# Fitting an antibody Fv to a charged, proline-rich site on a DUF3240 protein

A surface that mixes charged side chains with prolines and exposed backbone sets a binder competing tasks. Charges and peptide groups need polar partners to replace the water they lose on burial, while proline rings call for close nonpolar packing. An antibody Fv faced this problem on a DUF3240 domain-containing protein from Pseudomonadota. All structures and binding outcomes here were predicted computationally, and none was measured in an experiment.

Target sequence: MTKRLDACLTLILPKGLEARILDKLLQHPEWVGPFNTHRVEGHGDPGGIESPREQVRGRAERVRIEILMDASHVAELLQELRSELPSPDVAWWLSPVLDSGALA

Starting Fv: VH: QVQLVQSGAEVKKPGASVKVSCKAFGYTFTSYVVHWVRQAPGQGLEWVGWIDPKYDRTNYAQKFQGRVTMTRDTSISTAYMELSRLRSDDTAVYYCARNDEDTGVADIWGQGTMVTVSS VL: DIQMTQSPSSVSASVGDRVTIACRASESITDALNWYQQRPGKAPQLLIYAADDLHSGVPSRFSGSGSGTDFTLTINSLQPEDFATYYCQQNLHLPETFGGGTKLEIK

Backbone model:
Amino acid sequence: MTKRLDACLTLILPKGLEARILDKLLQHPEWVGPFNTHRVEGHGDPGGIESPREQVRGRAERVRIEILMDASHVAELLQELRSELPSPDVAWWLSPVLDSGALA
Amino acid sequence: QVQLVQSGAEVKKPGASVKVSCKAFGYTFTSYVVHWVRQAPGQGLEWVGWIDPKYDRTNYAQKFQGRVTMTRDTSISTAYMELSRLRSDDTAVYYCARNDEDTGVADIWGQGTMVTVSS
Amino acid sequence: DIQMTQSPSSVSASVGDRVTIACRASESITDALNWYQQRPGKAPQLLIYAADDLHSGVPSRFSGSGSGTDFTLTINSLQPEDFATYYCQQNLHLPETFGGGTKLEIK
Repeated sequence: MTKRLDACLTLILPKGLEARILDKLLQHPEWVGPFNTHRVEGHGDPGGIESPREQVRGRAERVRIEILMDASHVAELLQELRSELPSPDVAWWLSPVLDSGALA
Repeated sequence: QVQLVQSGAEVKKPGASVKVSCKAFGYTFTSYVVHWVRQAPGQGLEWVGWIDPKYDRTNYAQKFQGRVTMTRDTSISTAYMELSRLRSDDTAVYYCARNDEDTGVADIWGQGTMVTVSS
Repeated sequence: DIQMTQSPSSVSASVGDRVTIACRASESITDALNWYQQRPGKAPQLLIYAADDLHSGVPSRFSGSGSGTDFTLTINSLQPEDFATYYCQQNLHLPETFGGGTKLEIK
């Protein structure tokens, strides 16, 4: 059986959780193909939620992880992440991948 | 304001159980896991475990497995840690803590609850 | 379990000094290393997360460095409020584990 890379799972998370998620991905080479990370600015709602601390801060720094993987194992990966992460602050979405490969 | 308020000090005998409470204020209780960390007098910090109050899911350090139970009551935004079969080396300050929203790492701590186990 | 070893266990320093505190993990934790400050009778407060990222509101005289197994907290130009105990903590693998602490004392 060959590993199918027919989904892109995208995660958005706080920087302090990045290492744990990357470590989990590396534990599943049978599910997960290439993945990458990007630093992004959260356009979530630090300023729209009335913080008790009323602060002038820069935007929350977030990490976006894009994971090319086997669509049939996405639910299993998400369940493992949910069981091991100390926070539900990880947003995710899933996109189908029509085709993938190495150029060479 | 975001804060965690813990129950008062407890004095227990060996073999008893203790249940420490941690009431959350100023945020949506079910959106964050609650960690429990203890500190014996004059010693360092030791992670006991965490509870995800949304799904009622727990993770305990192996050292405490079988003796600790973490629960919560979402209607009053309160987490609990119960430690059974207490020994004198369970004497410690017990902290609850919540992850900071921006970092994802524990930084909102309760004031601590001293639990003393003595004959 | 991942063992976290801090050194030194205590250090005496004067206001204005530069201090470094070391933390070593028993296996690679990548950059999943956090630093906490604890003043006597108080709960810990987060200083540094992900090895070198400064938590909001923490003065810039604090900095962290390292990856893998060897990490350092540096405090430049010590202030009176910095005399406390400092803990490193790994959050890559459960159970999360702390170093033994480094007590920073005024001298």

Residues are numbered sequentially along each chain, without an antibody numbering scheme. Binder residues carry the label VH or VL.

In the starting model, VH gathered around target residues Arg82 to Pro86, while VL met the helix bearing target Lys15, Ala19, Arg20 and Asp23. Each candidate carried one swap and was compared with the template, meaning the best design up to that point.

## VH Val33 to Thr

Swapping VH Val33 to Thr in CDR-H1 was predicted to be helpful. Valine had packed against target Pro86, and threonine kept that contact while adding a hydrogen bond between their backbones. Elsewhere, VH Arg57 reached target Ser83 and VL Asn91 bonded to the backbone of target Gly16, although VH Trp50 lost touch with target Leu85.

Threonine has nearly the shape of valine, with a hydroxyl replacing a methyl. The new bond did not use that hydroxyl, so the benefit may have come from a small adjustment in how the loop sat. This candidate became the template.

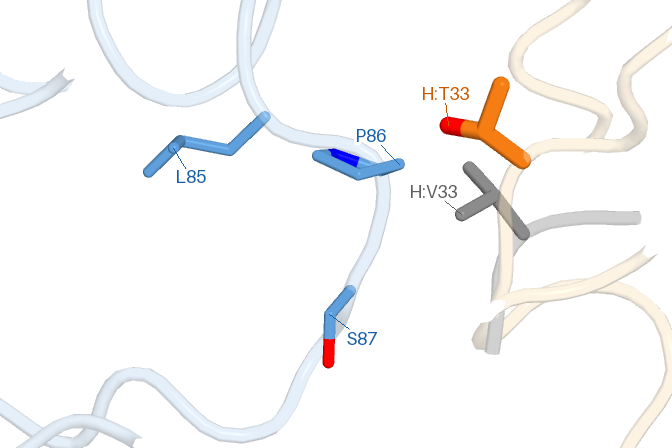
VH Val33 to Thr, with the old side chain in gray, the new one in orange, and target Leu85, Pro86 and Ser87 in blue. Each close-up shows one of several predicted models, with close polar atoms joined by dashes; the description keeps to bonds found in a majority of the models.

## VL Glu96 to Thr

The candidate carrying VL Glu96 to Thr scored far below the template. The CDR-L3 glutamate had formed a salt bridge with target Arg20, and the variant could not be placed reliably on the target. A short, neutral threonine probably could neither reach the arginine nor balance its charge. Glutamate stayed.

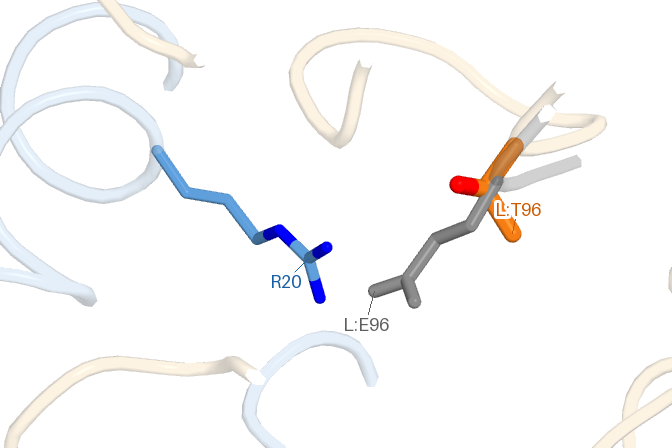
VL Glu96 to Thr, laid onto the template's pose beside target Arg20.

## VL Tyr49 to Leu

Changing VL Tyr49 to Leu was predicted to diminish binding sharply, and the swap was dropped. Although a framework residue, the tyrosine had rested against target Lys15. No dependable binding arrangement emerged with leucine. An aromatic ring offers a broad face to the hydrocarbon stem of lysine, which a smaller, branched side chain may have failed to reproduce.

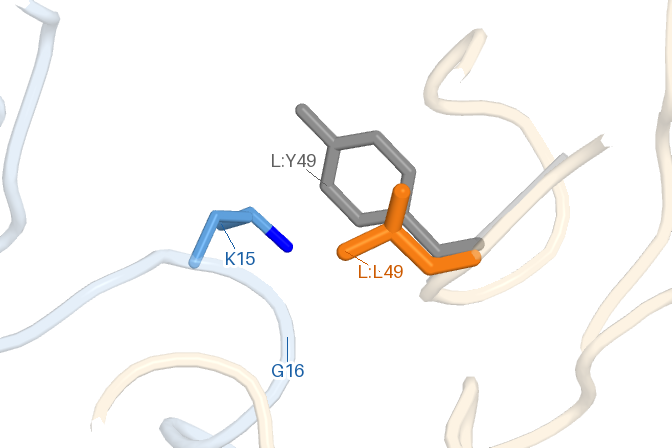
VL Tyr49 to Leu, overlaid on the template's pose near target Lys15 and Gly16.

## VH Glu101 to Thr

With VH Glu101 to Thr in CDR-H3, the candidate underperformed severely in silico. The glutamate had lain near target Asp89, so removing its negative charge might have been expected to relieve repulsion. Instead, the Fv's position on the target became uncertain. The contacts did not explain this result, and the template was kept.

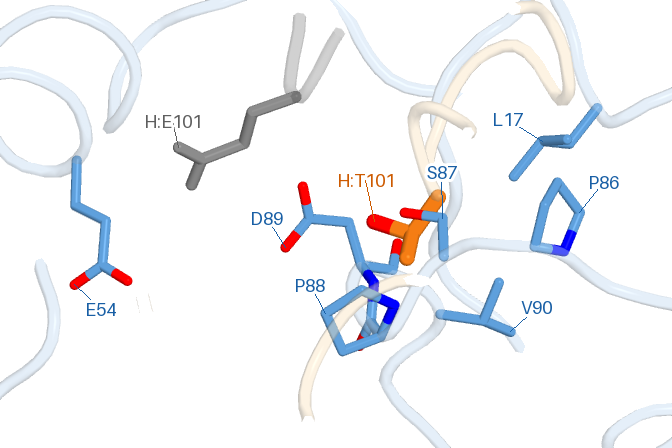
VH Glu101 to Thr, placed in the template's pose among target residues including Glu54, Pro88 and Asp89.

## VH Asn99 to Leu

The modelled interface deteriorated on swapping VH Asn99 to Leu. This CDR-H3 asparagine had packed against target Pro86, whereas leucine only grazed Pro86 and neighbouring Ser87. VH Ser31 also lost contact with target Pro88, as did VH Trp50 with target Glu84. Greater hydrophobicity apparently did not make for a closer fit, and asparagine remained.

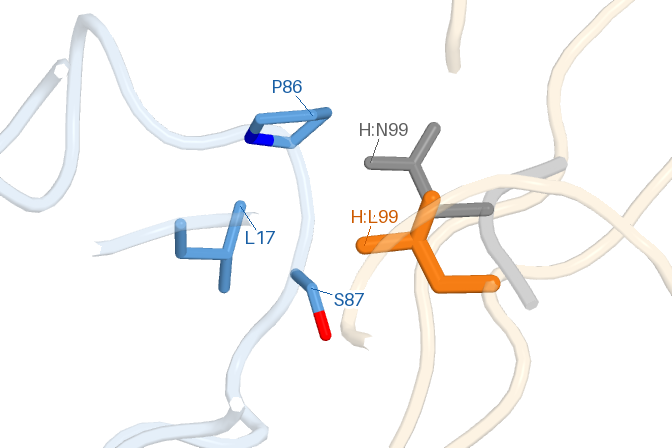
VH Asn99 to Leu, with target Leu17, Pro86 and Ser87.

## VH Ser31 to Phe

VH Ser31 to Phe, in CDR-H1, was predicted to be harmless but brought no advantage. The ring preserved serine's contact with target Pro88 and extended to target Gly47. VH Trp50 regained target Leu85 and VH Asn59 bonded to the backbone of target Ser83, while VH Arg57 left that serine. The added contacts seemed to be worth little overall, so the template stood.

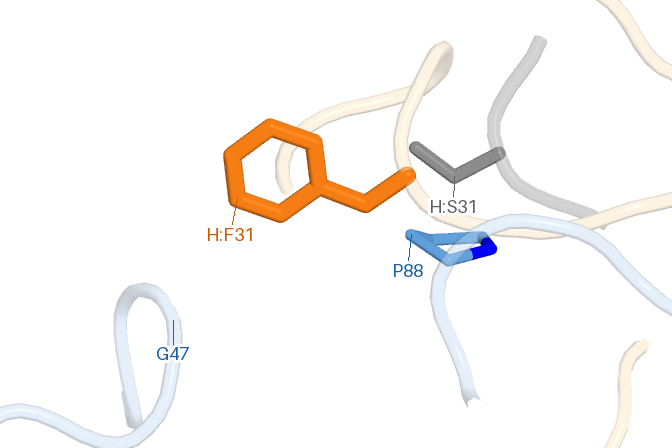
VH Ser31 to Phe, beside target Gly47 and Pro88.

## VL His93 to Asn

Swapping VL His93 to Asn was predicted to be very harmful. The CDR-L3 histidine had hydrogen-bonded to target Asp23, and without it no trustworthy complex was obtained. Asparagine can also donate hydrogen bonds, but these depend on distance and direction, and its shorter reach may have missed the carboxylate. Histidine was retained.

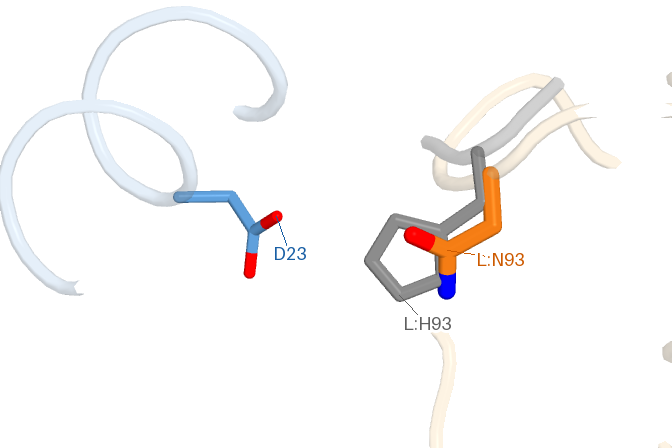
VL His93 to Asn, superimposed on the template's pose next to target Asp23.

## VH Gly104 to Val

The candidate with VH Gly104 to Val outperformed the template in silico. Glycine had left this part of CDR-H3 only brushing target Pro14 and Leu17. Valine packed against target Pro14, Gly16, Leu17 and Pro86, and its backbone hydrogen-bonded to target Arg20. It plausibly filled a gap between the target's helix and the loop carrying Pro86.

The Fv also shifted. VH Thr33 gained a side-chain hydrogen bond to the backbone of target Pro86, and VH Trp50 spread onto target Ser83 and Leu85. In exchange, VH Ser31, Tyr55 and Arg57 lost their packing against target Pro88, Arg82 and Ser83, respectively. The valine was carried forward alongside VH Thr33.

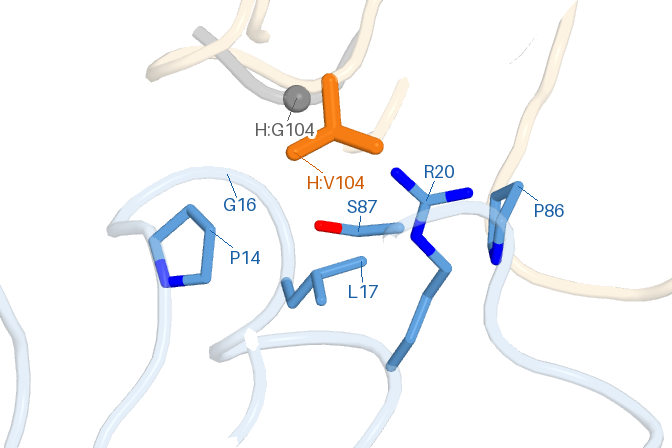
VH Gly104 to Val, amid target Pro14, Gly16, Leu17, Arg20, Pro86 and Ser87.

## VH Asn99 to Leu alongside VH Val104

On the new template, VH Asn99 to Leu scored about level. Asparagine now hydrogen-bonded to the backbone of target Pro86, and leucine traded that bond for packing against the same residue. The shifted Fv may have accommodated leucine more easily, a reminder that a swap's effect depends on its surroundings. Leucine had helped in neither setting and was not adopted.

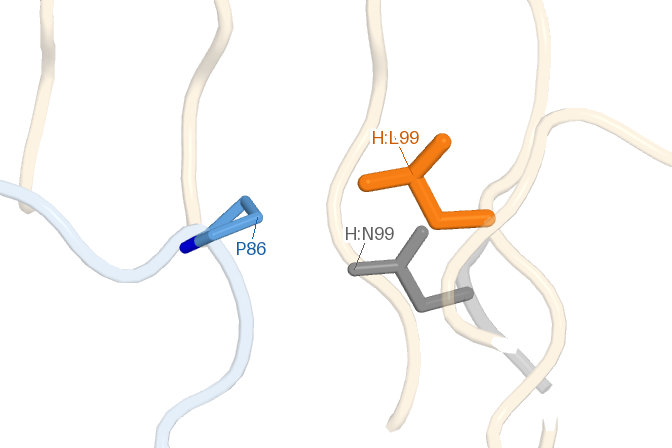
VH Asn99 to Leu, next to target Pro86.

## VH Glu101 to Arg

Changing VH Glu101 to Arg was predicted to boost binding. In this template, glutamate made only glancing contact with target Pro14 and Arg59. Arginine formed salt bridges with target Glu54 and Asp89 and lay against target Glu54 and Arg57, although it also approached the like charge of target Arg62.

A long, positive side chain apparently gained more from the acids than it paid in repulsion. Threonine, tried on an earlier template, had offered neither that reach nor that charge. VH Arg101 joined the template.

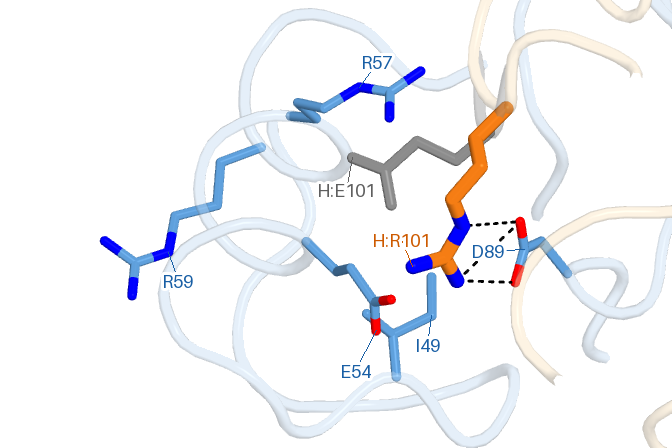
VH Glu101 to Arg, with target Ile49, Glu54, Arg57, Arg59 and Asp89.

## VH Tyr32 to Ser

VH Tyr32 to Ser was predicted to be harmless, with no gain to justify keeping it. The CDR-H1 tyrosine had skimmed target Glu54, and serine just reached target Pro88. VH Arg101 lost its salt bridge to target Glu54 but packed against target Asp89. The large ring seemed to contribute little.

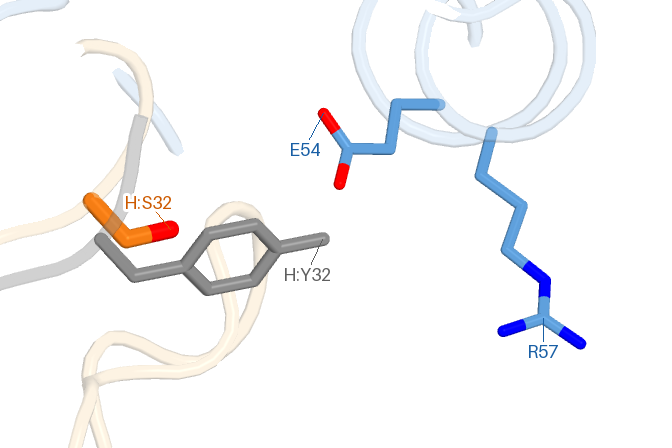
VH Tyr32 to Ser, near target Glu54 and Arg57.

## VL Asn91 to Arg

The candidate bearing VL Asn91 to Arg roughly matched the template in silico and did not replace it. Both residues hydrogen-bonded to target Arg20 through the CDR-L3 backbone, although VH Val104 lost its own bond to that arginine. A main-chain contact can survive a change of side chain, which may explain why so different a residue was tolerated.

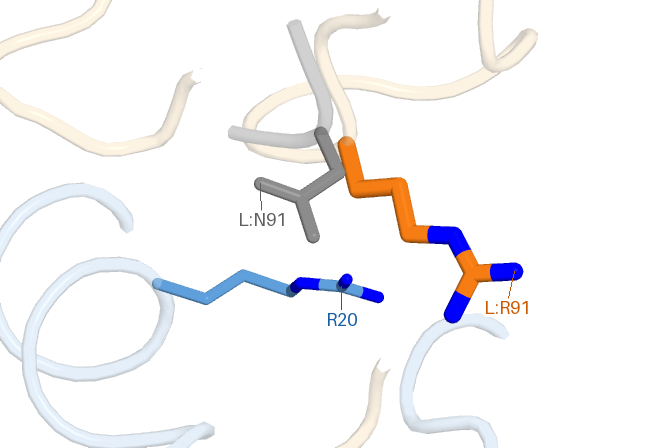
VL Asn91 to Arg, beside target Arg20.

## VH Asp52 to Leu

The modelled interface neither improved nor deteriorated appreciably with VH Asp52 to Leu. In CDR-H2, aspartate had packed against target Pro88, and leucine covered target Ser87 as well. However, VH Lys54 came away from that proline, and VH Arg57 lost its hydrogen bonds to the backbone of target Leu85 and Ser87. The neighbours' losses probably offset the local gain, and aspartate stayed.

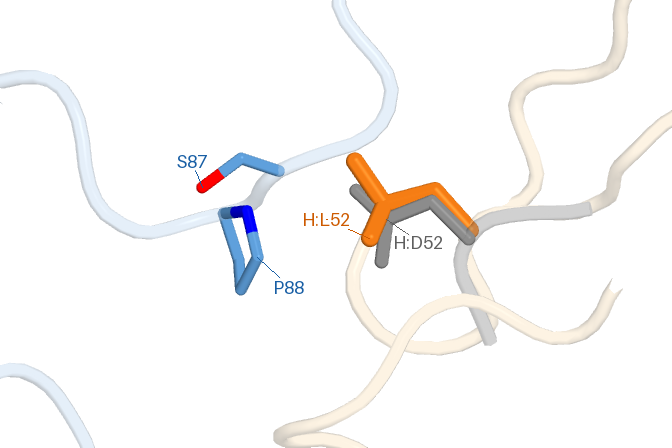
VH Asp52 to Leu, with target Ser87 and Pro88.

## VH Val104 to Tyr

Swapping VH Val104 to Tyr gave a candidate that scored below the template. Tyrosine kept most of valine's contacts and added packing and a hydrogen bond at target Ser87, but it no longer packed against target Arg20. VH Thr33 exchanged its bond to the backbone of target Pro86 for bonds with Ser87, while VH Lys54 and Tyr55 both lost target Pro88.

Taken with the glycine result, this suggested a space of limited size, which valine filled and tyrosine occupied only by disturbing nearby contacts. Valine was kept.

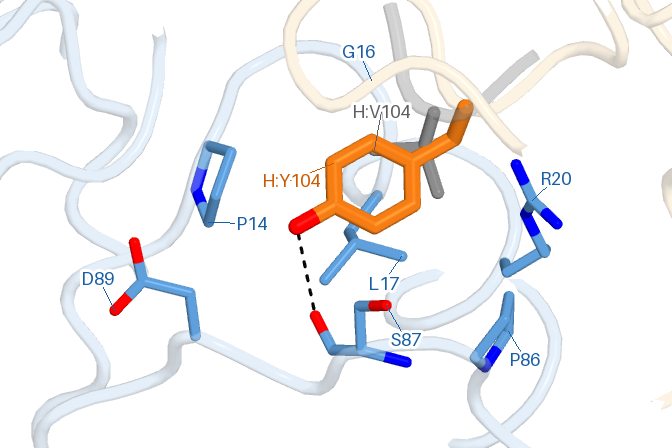
VH Val104 to Tyr, among target residues including Pro14, Leu17, Arg20, Pro86 and Ser87.

## VH Ser31 to Thr

VH Ser31 to Thr left predicted binding about the same. Serine had by now acquired a hydrogen bond to target Glu54, whereas threonine lay at the fringe of target Pro88 and Asp89. That bond therefore seemed dispensable, in keeping with the earlier tolerance of phenylalanine here. The template was unchanged.

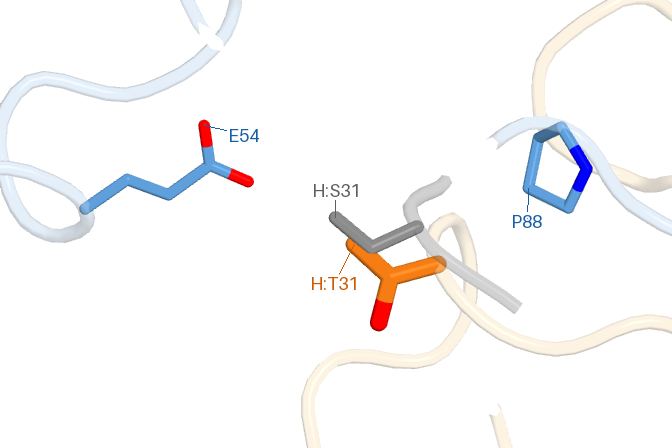
VH Ser31 to Thr, near target Glu54 and Pro88.

## VH Tyr32 to Thr

The candidate with VH Tyr32 to Thr scored on a par with the template and was set aside. A faint contact with target Glu54 gave way to an equally faint one with target Pro88, and VH Arg101 gained packing against target Asp89. Like serine, threonine suggested that this position bore little of the load.

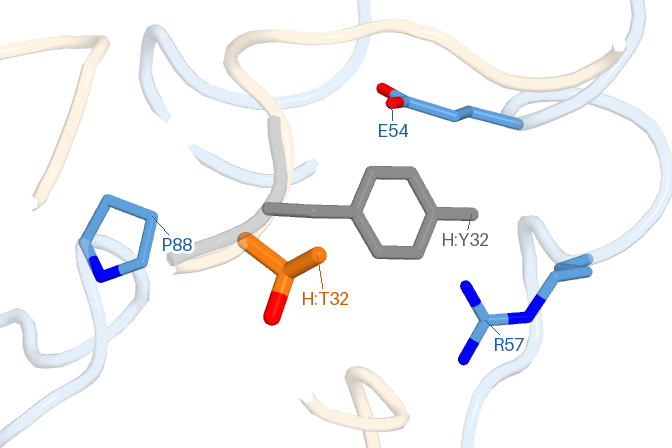
VH Tyr32 to Thr, with target Glu54, Arg57 and Pro88.

## VL Leu92 to Asp

Changing VL Leu92 to Asp was predicted to diminish binding greatly. The CDR-L3 leucine had lain along target Ala19, Arg20 and Asp23, and the variant had no well-defined position on the target. Although a nearby arginine might seem to invite an acid, aspartate removed nonpolar surface and probably put negative charge beside target Asp23. Leucine remained.

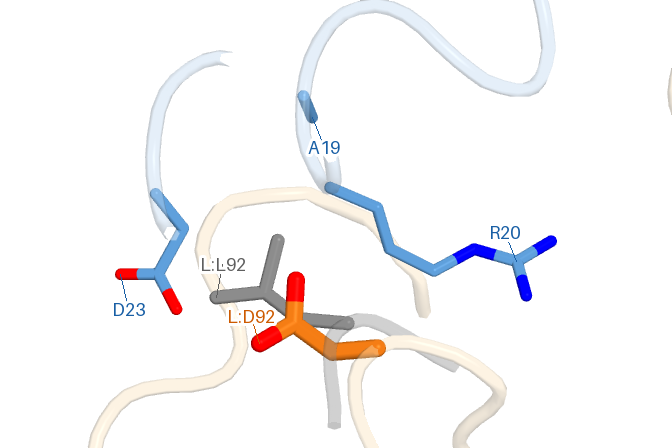
VL Leu92 to Asp, laid onto the template's pose by target Ala19, Arg20 and Asp23.

## VH Trp50 to Tyr

With VH Trp50 to Tyr, the modelled interface deteriorated markedly. The CDR-H2 tryptophan had spanned target Ser83, Glu84, Leu85 and Pro86. Tyrosine packed against only the proline and hydrogen-bonded to the backbone of target Leu85. Farther away, VH Arg101 lost its salt bridge to target Glu54, and VH Val104 its backbone bond to target Arg20. The broad indole probably helped seat the whole Fv, and the swap was discarded.

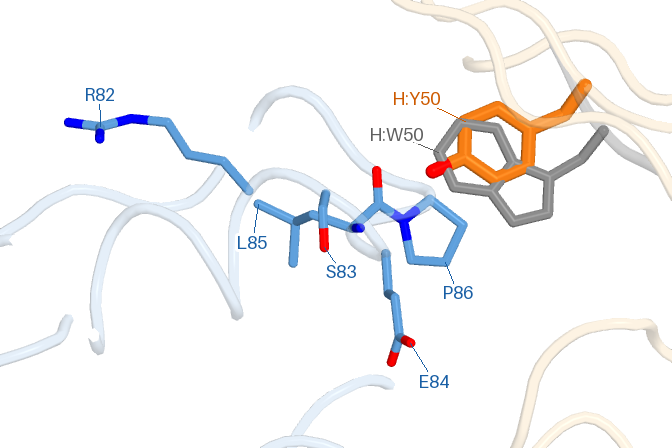
VH Trp50 to Tyr, alongside target residues Arg82 to Pro86.

## The resulting design and what the target favored

The best design combined VH Val33 to Thr, VH Gly104 to Val and VH Glu101 to Arg. It scored far above the starting Fv, and its interface was predicted with moderate confidence.

Its sequence: VH: QVQLVQSGAEVKKPGASVKVSCKAFGYTFTSYTVHWVRQAPGQGLEWVGWIDPKYDRTNYAQKFQGRVTMTRDTSISTAYMELSRLRSDDTAVYYCARNDRDTVVADIWGQGTMVTVSS VL: DIQMTQSPSSVSASVGDRVTIACRASESITDALNWYQQRPGKAPQLLIYAADDLHSGVPSRFSGSGSGTDFTLTINSLQPEDFATYYCQQNLHLPETFGGGTKLEIK

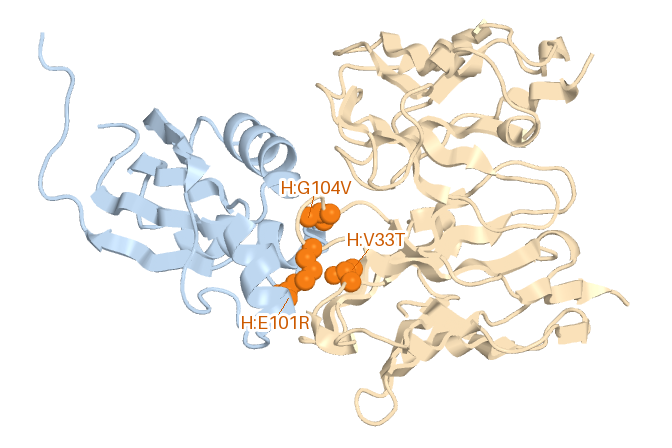
The whole final complex, with the target in pale blue, the binder in pale orange and the side chains that differ from the start as orange spheres.

On VH, the predictions favored side chains closely fitted around target Pro86: a broad tryptophan at position 50, a small polar threonine at 33, and a compact valine at 104 that also reached the target's helix. At VH position 101, they preferred a long, positive arginine able to pair with target Glu54 and Asp89.

On VL, they favored nonpolar Leu92 along the target's helix, His93 as a hydrogen-bond partner for target Asp23, and acidic Glu96 opposite target Arg20. Aromatic VL Tyr49 also mattered when tested, although it was not among the final model's contacts. VH positions 31, 32 and 52 and VL position 91 accepted the alternatives tried without benefit.

The predictions argued against shrinking VH Trp50, leaving VH position 104 bare or making it bulky, and placing threonine at VH position 101. Leucine at VH position 99 was at best neutral. They also strongly disfavored an acid at VL position 92 and shorter, neutral substitutes for VL His93 and Glu96, the residues that met the charges on the target's helix.